# Mutating a minibinder against a bacterial metal-dependent hydrolase

The target is a bacterial metal-dependent hydrolase, possibly a single domain of the full protein. Its binding site is built mostly from loops, which present aromatic and aliphatic side chains, with arginines on neighboring helices.

Target sequence: MTPTALMPPRDPFATPEAEPGGTGTTESAAADNPWPLTVATYNIHSAVGTDGRFDPERIAAVLDEIDADVIALQEVPLGGSRQANVLELLRQRTGFHAVAGPTMASAEGSYGNAVLSRYRPLASECIDLSFGSREPRGAVDADIDCHGHLLRVVATHLGLKPAERRDQIRRLLQAFDTDRAPVILLGDVNEWFVWGRTLRWLVSHFEAAPAPRTFPSRWPLFSLDRIWISPRNRLLQVDVHRTPLARLASDHLPLVAHIDG

Starting minibinder, 87 residues: FIDELEPRVIGIVDVLIIQNPDDPNIFYLTARLIAEDKDGEKYKVLLEILRTDEEVEIYLFFYDEDGEPVAPAVELTPEELLEWLSR

Predicted starting complex, target first:
């Protein structure tokens, strides 16, 4: 049986619906329940804010506001002879474990993706998503021990052109063919369309998730940043982190999700 | 949907064109239109066109007045779009 065509999401210009469904009548009301976990994705734009200033301390302050357990980062300076190591600064300020996911290396230094986690990663690897001669792209694929539960986190930053993203998504979906652990896919998927082909493929695999607008941070119009989890019922809520500091610190806003155990 | 109900554009609400900030050869167009089918039923329509130096993608979405989709997304070639707009 071939899958039927997915219906597109609701008109993004329609009046917003009432509160998102999927939360119970009481959020984690039991005091002895350590769930839900908070995960976030944040394209930090090399720590250059909408004011044009390089200020990684400001990124760290945004991470404090988010107060997430796991944070996927994109456009991260990873250090080198002529480049600041923004990931190391963020690691020090948060006290989190860091997994670097370099996609580009030059004489100046390394650049790419990263994951910061309150919980220790048990294993990690980088998935090469480079396409032809275009800017190298990749994903960080990390197994994280969260409250005694294994959580696979795949953090990525996809390419700018549709054929490139289609190839990248096919390669990522092949990596999800195993039944090990719940899988979170998050990052800057660079899809500007409401229902582009790559989104249809991802929703077919992960089911629909809320897609608040994250870009540009001053006047959000596009949902370039996304969070999915399989199984879908673990996804309780997705919110955009929109504060005066977040609007200034990067040209993207952070996207935050709450994940059930 | 297009072949069966023959919706045609009867109005334009707005059009937004954006050049990708990281690649000047990538353009996005989003248009909100109003269409009416052969039975007089009206739809809100979202038209999305991406143009790069290598490809063009065109999508149409049809919604009722409450913003709920009434059909799967329609993917068109440029020639099919021009024909549809000409009806």
């Amino acid at each position: 049986m071939t899958p039927t065509a997915l219906m597109p999401p609701r008109d993004p210009f329609a009046t917003p619906e009432a509160e998102p469904g999927g939360t119970g009548t009481t959020e984690s009301a039991a005091a002895d329940n350590p769930w839900p976990l908070t995960v976030a994705t944040y394209n930090i734009h090399s720590a250059v804010g909408t004011d044009g200033r390089f200020d990684p301390e400001r990124i760290a302050a945004v991470l404090d506001e988010i107060d997430a357990d796991v944070i996927a980062l994109q456009e991260v300076p990873l250090g080198g002879s002529r480049q600041a190591n923004v990931l190391e600064l963020l690691r020090q300020r948060t006290g989190f474990h860091a997994v670097a996911g370099p996609t580009m290396a030059s004489a100046e230094g390394s650049y790419g993706n990263a994951v910061l986690s309150r919980y220790r990663p048990l294993a990690s690897e980088c998935i090469d998503l480079s396409f032809g001669s275009r800017e190298p792209r990749g994903a960080v694929d990390a197994d994280i021990d969260c409250h005694g539960h294994l959580l696979r986190v795949v953090a990525t930053h996809l390419g700018l052109k549709p054929a490139e993203r289609r190839d990248q998504i096919r390669r990522l979906l092949q990596a999800f063919d195993t039944d090990r652990a719940p899988v979170i896919l998050l990052g800057d998927v660079n899809e500007w369309f409401v229902w582009g082909r790559t989104l249809r493929w991802l929703v077919s695999h992960f089911e629909a998730a809320p897609a608040p607008r994250t870009f540009p941070s001053r006047w959000p119009l596009f949902s370039l940043d996304r969070i999915w989890i399989s199984p879908r019922n673990r996804l309780l809520q997705v919110d955009v982190h929109r504060t005066p500091l977040a609007r200034l610190a990067s040209d993207h806003l952070p996207l935050v999700a709450h994940i059930d155990g | 949907f297009i072949d069966e109900l023959e919706p045609r554009v009867i109005g334009i609400v707005d059009v937004l064109i954006i050049q990708n900030p990281d690649d000047p050869n990538i353009f996005y167009l989003t248009a909100r239109l109003i269409a009416e089918d052969k039975d007089g039923e009206k739809y809100k329509v979202l038209l999305e066109i991406l143009r790069t130096d290598e490809e063009v993608e065109i999508y149409l979405f049809f919604y009722d007045e409450d913003g709920e989709p009434v059909a799967p997304a329609v993917e068109l070639t440029p020639e099919e779009l021009l024909e549809w707009l000409s009806r």

All structures here are computed rather than measured, so every effect on binding is a prediction.

In the starting model, the binder's strands lie against the target's W192, F193, V194 and W195, and also reach its F13 and F222. An acidic stretch of the binder, D53 to E57, meets target R134, K161 and R166. The binder loop from D66 to P72 follows the target's N-terminal segment around M7 to D11. Each candidate is made from the best design so far and compared with it, and all mutations are in the binder.

## L46Y/E48F

The double mutation L46Y/E48F is predicted to diminish binding. Both positions are on strand 3. Binder L46 rests against target P12, F13 and V194, while E48 lies against target F193 and V194 and hydrogen-bonds to the V194 backbone.

The candidate cannot be placed reliably on the target, so its contacts are unknown. Phenylalanine cannot make the glutamate's hydrogen bond, and adjacent rings may crowd the sheet's face, but this pair alone does not separate the mutations. The starting design stays.

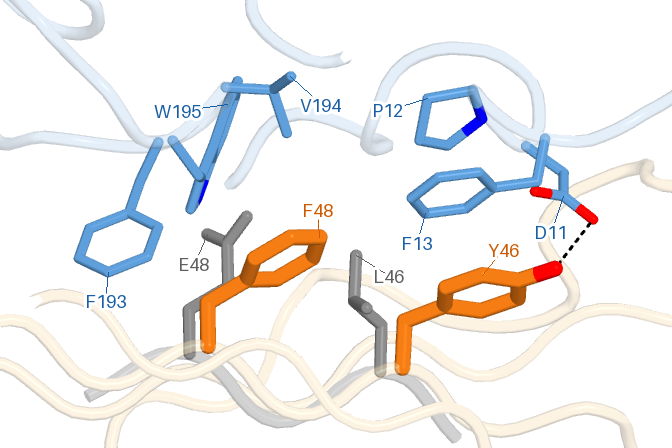
L46Y/E48F near target P12, F13, F193 and V194, with old side chains in gray, new ones in orange and target residues in blue. Here and below, any dashes link polar atoms that lie close in one sampled model; the text follows the consensus of the predictions, so the two can differ.

## E48F

On its own, E48F is predicted to diminish binding sharply, and again no dependable pose emerges. Target F193 and V194 make this spot look hydrophobic, but the V194 backbone offers a polar partner. Glutamate probably suits both features, with its methylenes against the side chains and its carboxylate at the backbone.

The loss is larger than when L46Y accompanies it, which the contacts do not explain. The mutation is dropped.

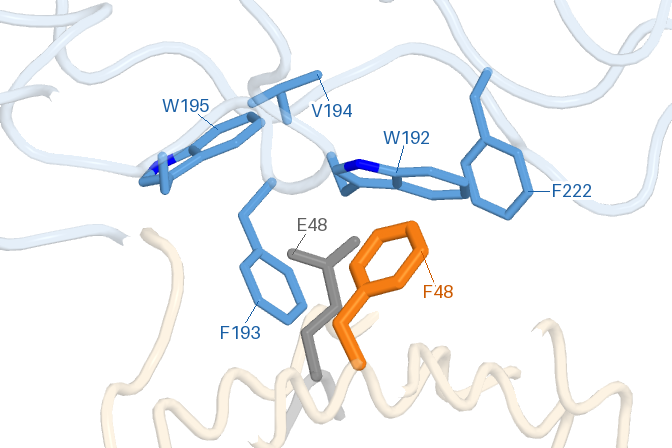
E48F beside target W192, F193, V194, W195 and F222.

## Y28F/A73V

Y28F/A73V is predicted to boost binding substantially. On strand 2, binder Y28 contacts target W192 and F193 and hydrogen-bonds to W192. F28 gives up that bond, keeps both ring contacts and also reaches target F222. In a binder loop, A73 only grazes target P8 and W195, whereas V73 settles against W195.

Elsewhere, binder I18, E57 and Y59 gain contacts with target W192, F193 and W195, respectively. Binder D23 loses its salt bridge to target K161, and L46 loses touch with target V194. Fuller nonpolar packing around the aromatic patch plausibly outweighs these losses, though neither mutation can be credited alone. This candidate becomes the best design so far.

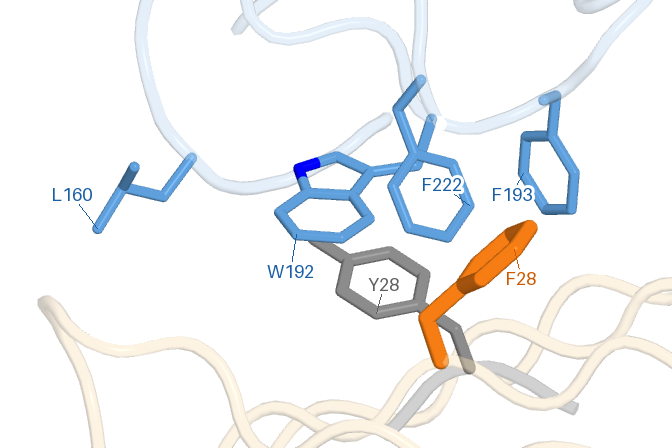
Y28F among target L160, W192, F193 and F222.

## T52V/E55W

The next candidate, T52V/E55W, is predicted to diminish binding greatly. Both positions lie in the loop between strands 3 and 4. Residue 52 touches target K161 as either threonine or valine. Binder E55 rests on target P162, hydrogen-bonds to the A163 backbone and forms a salt bridge with R166, while W55 simply leans on K161 and A163.

Binder D53 gains a salt bridge to target R134, but I26 comes away from target L160 and K161. Losing the glutamate's polar interactions is a likely cost, although T52V may contribute. Neither mutation is kept.

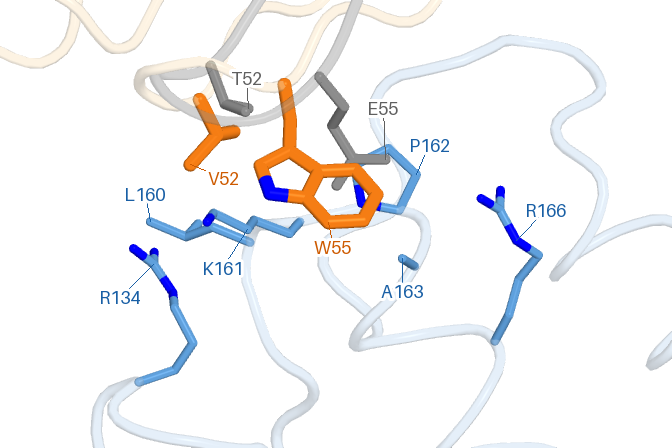
T52V/E55W near target K161, P162, A163 and R166.

## E55M/V70F

Together, E55M and V70F are predicted to diminish binding by a wide margin. Methionine has roughly glutamate's length, but no charge to pair with target R166. Binder V70, in a loop, only brushes target M7, and without a trustworthy pose there is no telling whether F70 would reach further.

The result fits a need for an acid at position 55, though the added ring could also be responsible. The best design so far is unchanged.

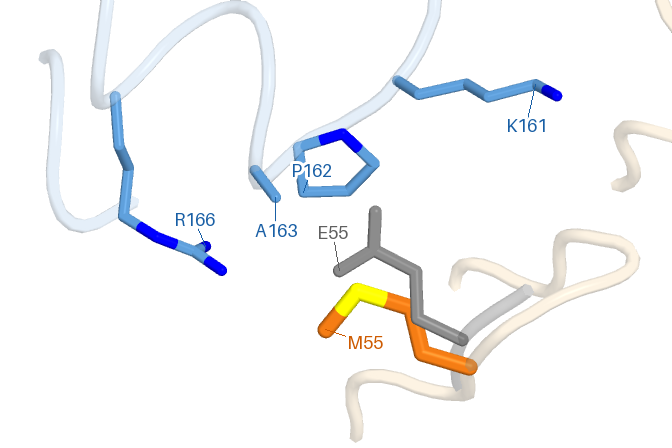
E55M, with the variant laid onto the earlier design's pose, near target K161, P162, A163 and R166.

## D53W/E55F

D53W/E55F is predicted to diminish binding severely. In the parent, these loop acids form salt bridges, D53 with target K161 and E55 with target R166. Aromatic rings can make neither bridge, and the model finds no convincing arrangement for the complex.

The candidate is set aside. Each replacement of E55 has fared poorly, which suggests that this basic edge of the target prefers negative charge to hydrophobic bulk, although each came with a second mutation.

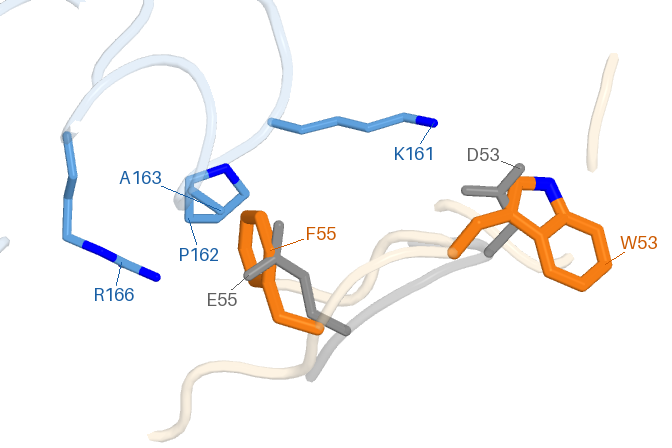
D53W/E55F, superimposed on the earlier design's pose, beside target K161, P162, A163 and R166.

## Y59W

The single mutation Y59W is predicted to diminish binding strongly. In the best design so far, Y59 on strand 4 lies against target F193, W195 and G196 and hydrogen-bonds to the R197 backbone. W59 keeps only the F193 contact and adds one with target R200, while binder E75 loses its salt bridge to that arginine.

The larger indole seems to fit this space poorly and to disturb the neighboring charge pair. Tyrosine is retained.

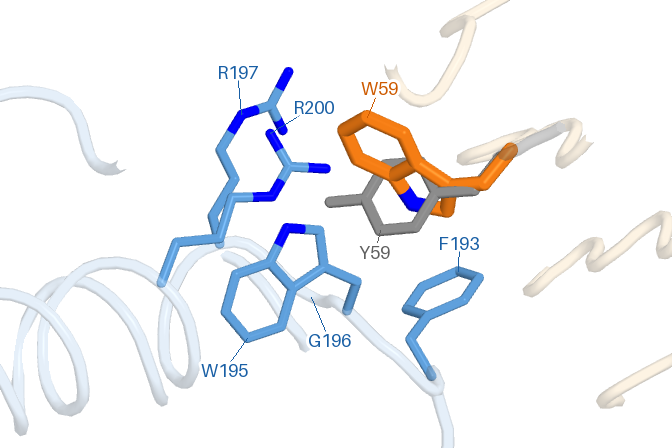
Y59W with target F193, W195, G196, R197 and R200.

## E48Y

Back on strand 3, E48Y is predicted to diminish binding. The binder adopts a different pose, in which Y48 has no consistent contact with the target. Its hydroxyl therefore does not take over the glutamate's hydrogen bond to target V194.

Taken with E48F, this suggests that an aromatic ring is a poor match here, with or without a polar tip. E48 stays.

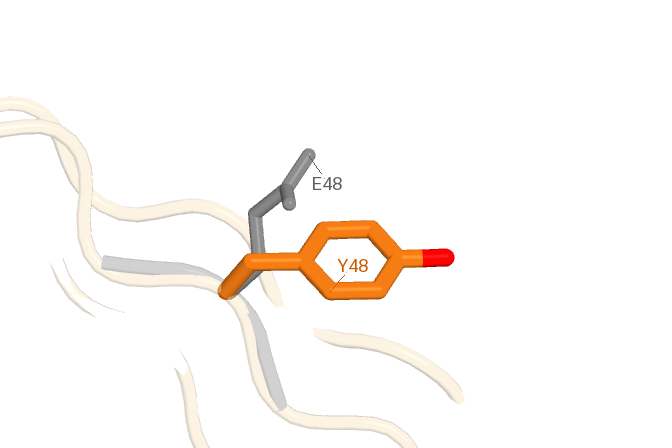
E48Y, with the old binder laid onto the new pose and no target residue close enough to be drawn.

## F28I

F28I is predicted to diminish binding markedly. Binder F28 nestles among target W192, F193 and F222, whereas I28 hardly reaches F193. The pose shifts, separating binder L46 from target F13 and binder T52 from target K161.

Hydrophobicity alone appears insufficient, since a short, branched side chain lacks the broad face that phenylalanine offers to the surrounding rings. The mutation is not carried forward.

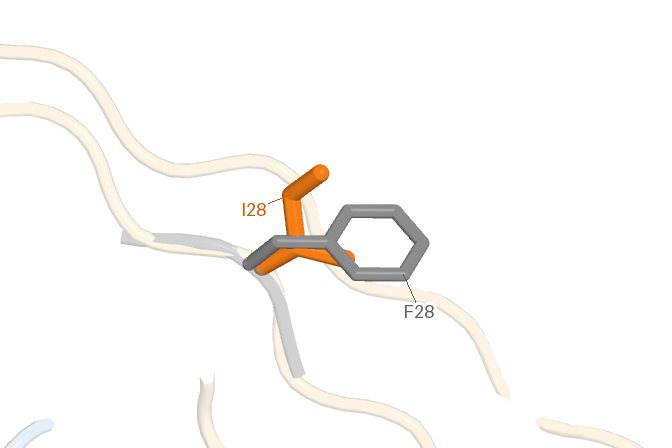
F28I, with the old binder overlaid on the new pose and no target residue near enough to show.

## F61L

On strand 4, F61L is predicted to boost binding. Binder F61 touches target P8, V194 and W195, and L61 keeps P8 and V194. Nearby, binder L46 regains its contact with target V194, and Y63 gains a hydrogen bond to the backbone of target P9.

The smaller side chain may let its neighbors settle closer while keeping the spot nonpolar. F61L joins Y28F/A73V in the best design so far.

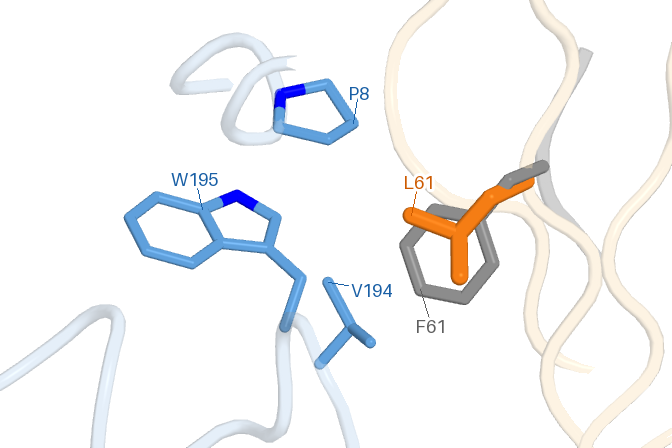
F61L next to target P8, V194 and W195.

## F28Y/Y63K

Combining F28Y with Y63K is predicted to diminish binding steeply. The first mutation restores a hydroxyl within the target's aromatic cluster. The second removes a strand 4 tyrosine that lies along target R10 and D11 and hydrogen-bonds to the P9 backbone.

No reliable pose is obtained. The starting design docks with Y28, so suspicion falls on K63, which would bring positive charge near target R10, but its effect is not isolated. Both mutations are discarded.

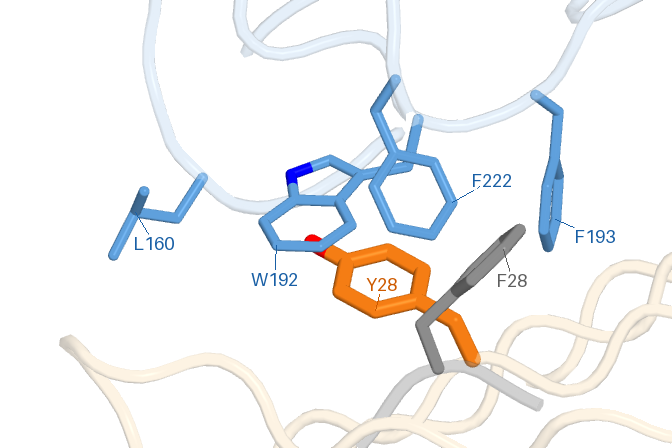
F28Y near target L160, W192, F193 and F222.

## T30R/Y59S

The T30R/Y59S candidate is predicted to boost binding. On strand 2, T30 has no persistent target contact at this stage, while the longer R30 reaches target F13 and F222. Arginine can lay its chain and flat, charged tip against aromatic rings, which may help here. S59 keeps contact with target F193 but gives up the tyrosine's contacts with W195 and G196 and its hydrogen bonds to R200 and the R197 backbone.

Elsewhere, binder P21 meets target W192, L61 meets target W195, and D23 recovers its salt bridge with target K161. Serine may free the sheet to settle, or may be a cost that R30 outweighs. Both mutations enter the best design so far.

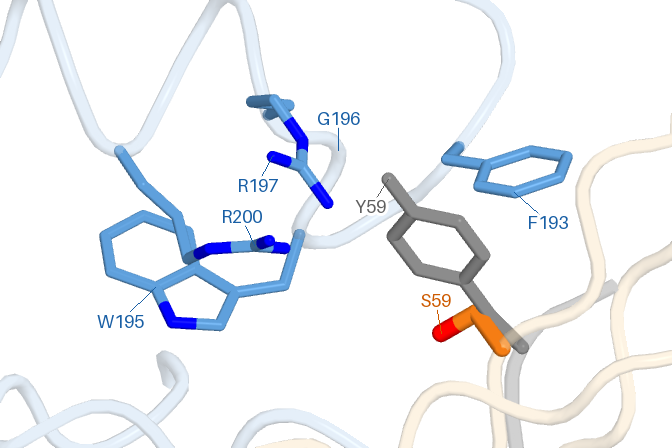
Y59S alongside target F193, W195, G196, R197 and R200.

## F28S

F28S is predicted to diminish binding. Serine only skims target W192 and F222 and no longer touches F193. Other contacts appear: binder L16 with target F222, P21 with target F215, and a hydrogen bond from R30 to the backbone of target L221.

These apparently fall short of replacing the ring. As with isoleucine, the result points to an aromatic preference, and F28 remains.

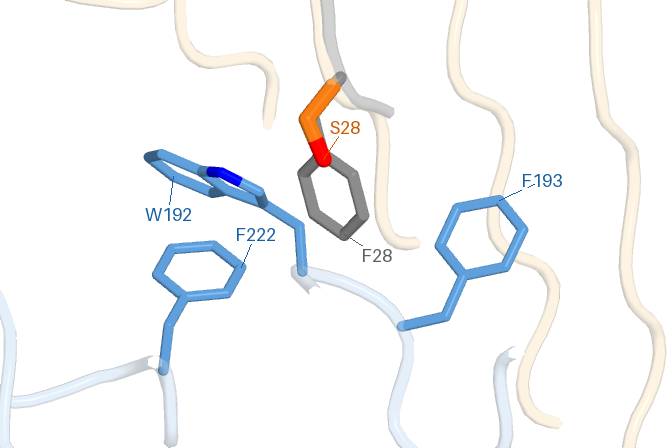
F28S facing target W192, F193 and F222.

## I58K/E75I

With I58K/E75I, the mutations are predicted to diminish binding heavily. Binder I58 on strand 4 makes only glancing contact with target F193, while binder E75 on strand 5 forms salt bridges with target R197 and R200.

The candidate yields no credible complex. Removing an acid and adding a base probably weakens the charge match, and K58 might also disturb the binder's fold. The effects cannot be separated, and neither mutation is kept.

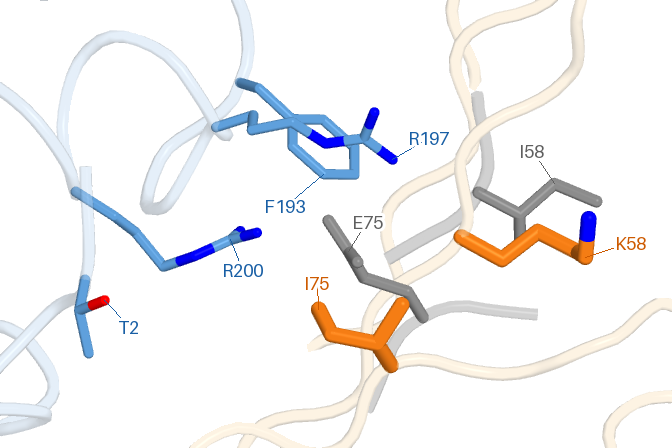
I58K/E75I near target F193, R197 and R200.

## Y28F/T30R/Y59S/F61L/A73V

The best design overall carries Y28F/T30R/Y59S/F61L/A73V. Together these mutations are predicted to boost binding greatly over the start, and the interface is modeled with confidence.

Final sequence: FIDELEPRVIGIVDVLIIQNPDDPNIFFLRARLIAEDKDGEKYKVLLEILRTDEEVEISLLFYDEDGEPVAPVVELTPEELLEWLSR

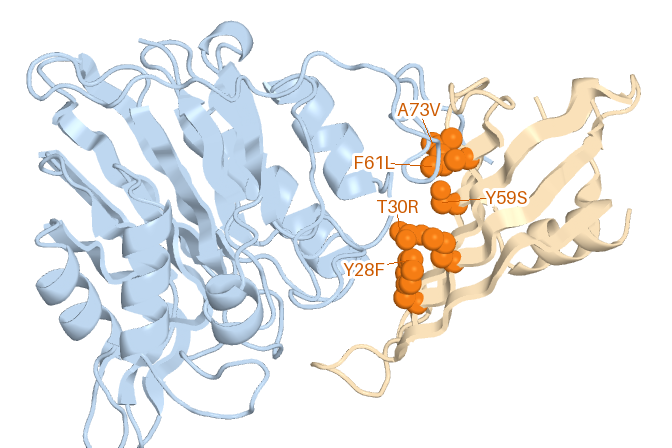
The final complex, with the target in pale blue, the binder in pale orange and side chains that differ from the start as orange spheres.

## What this target wants from a binder

The predictions favor a closely fitted, largely nonpolar face over target W192 to W195 and F222. Binder position 28 does best with an aromatic ring, phenylalanine in the best design, and position 61 prefers leucine to phenylalanine. Binder V73 against target W195, R30 against target F13 and F222, and the small S59 all belong to favored pairs, though none is tested alone.

Around that face, the models favor keeping polar partners. Binder E48 bonds to the backbone of target V194, and Y63 to that of target P9. Binder acids match the target's basic rim: D23 and D53 with K161, E54 with R134, E55 and E57 with R166, and E75 with R197 and R200.

The predictions argue against aromatic rings at binder position 48, tryptophan at 59, and isoleucine or serine at 28. On the evidence of paired mutations, they also disfavor lysine at 63 and trading the acids at 53, 55 or 75 for hydrophobic side chains.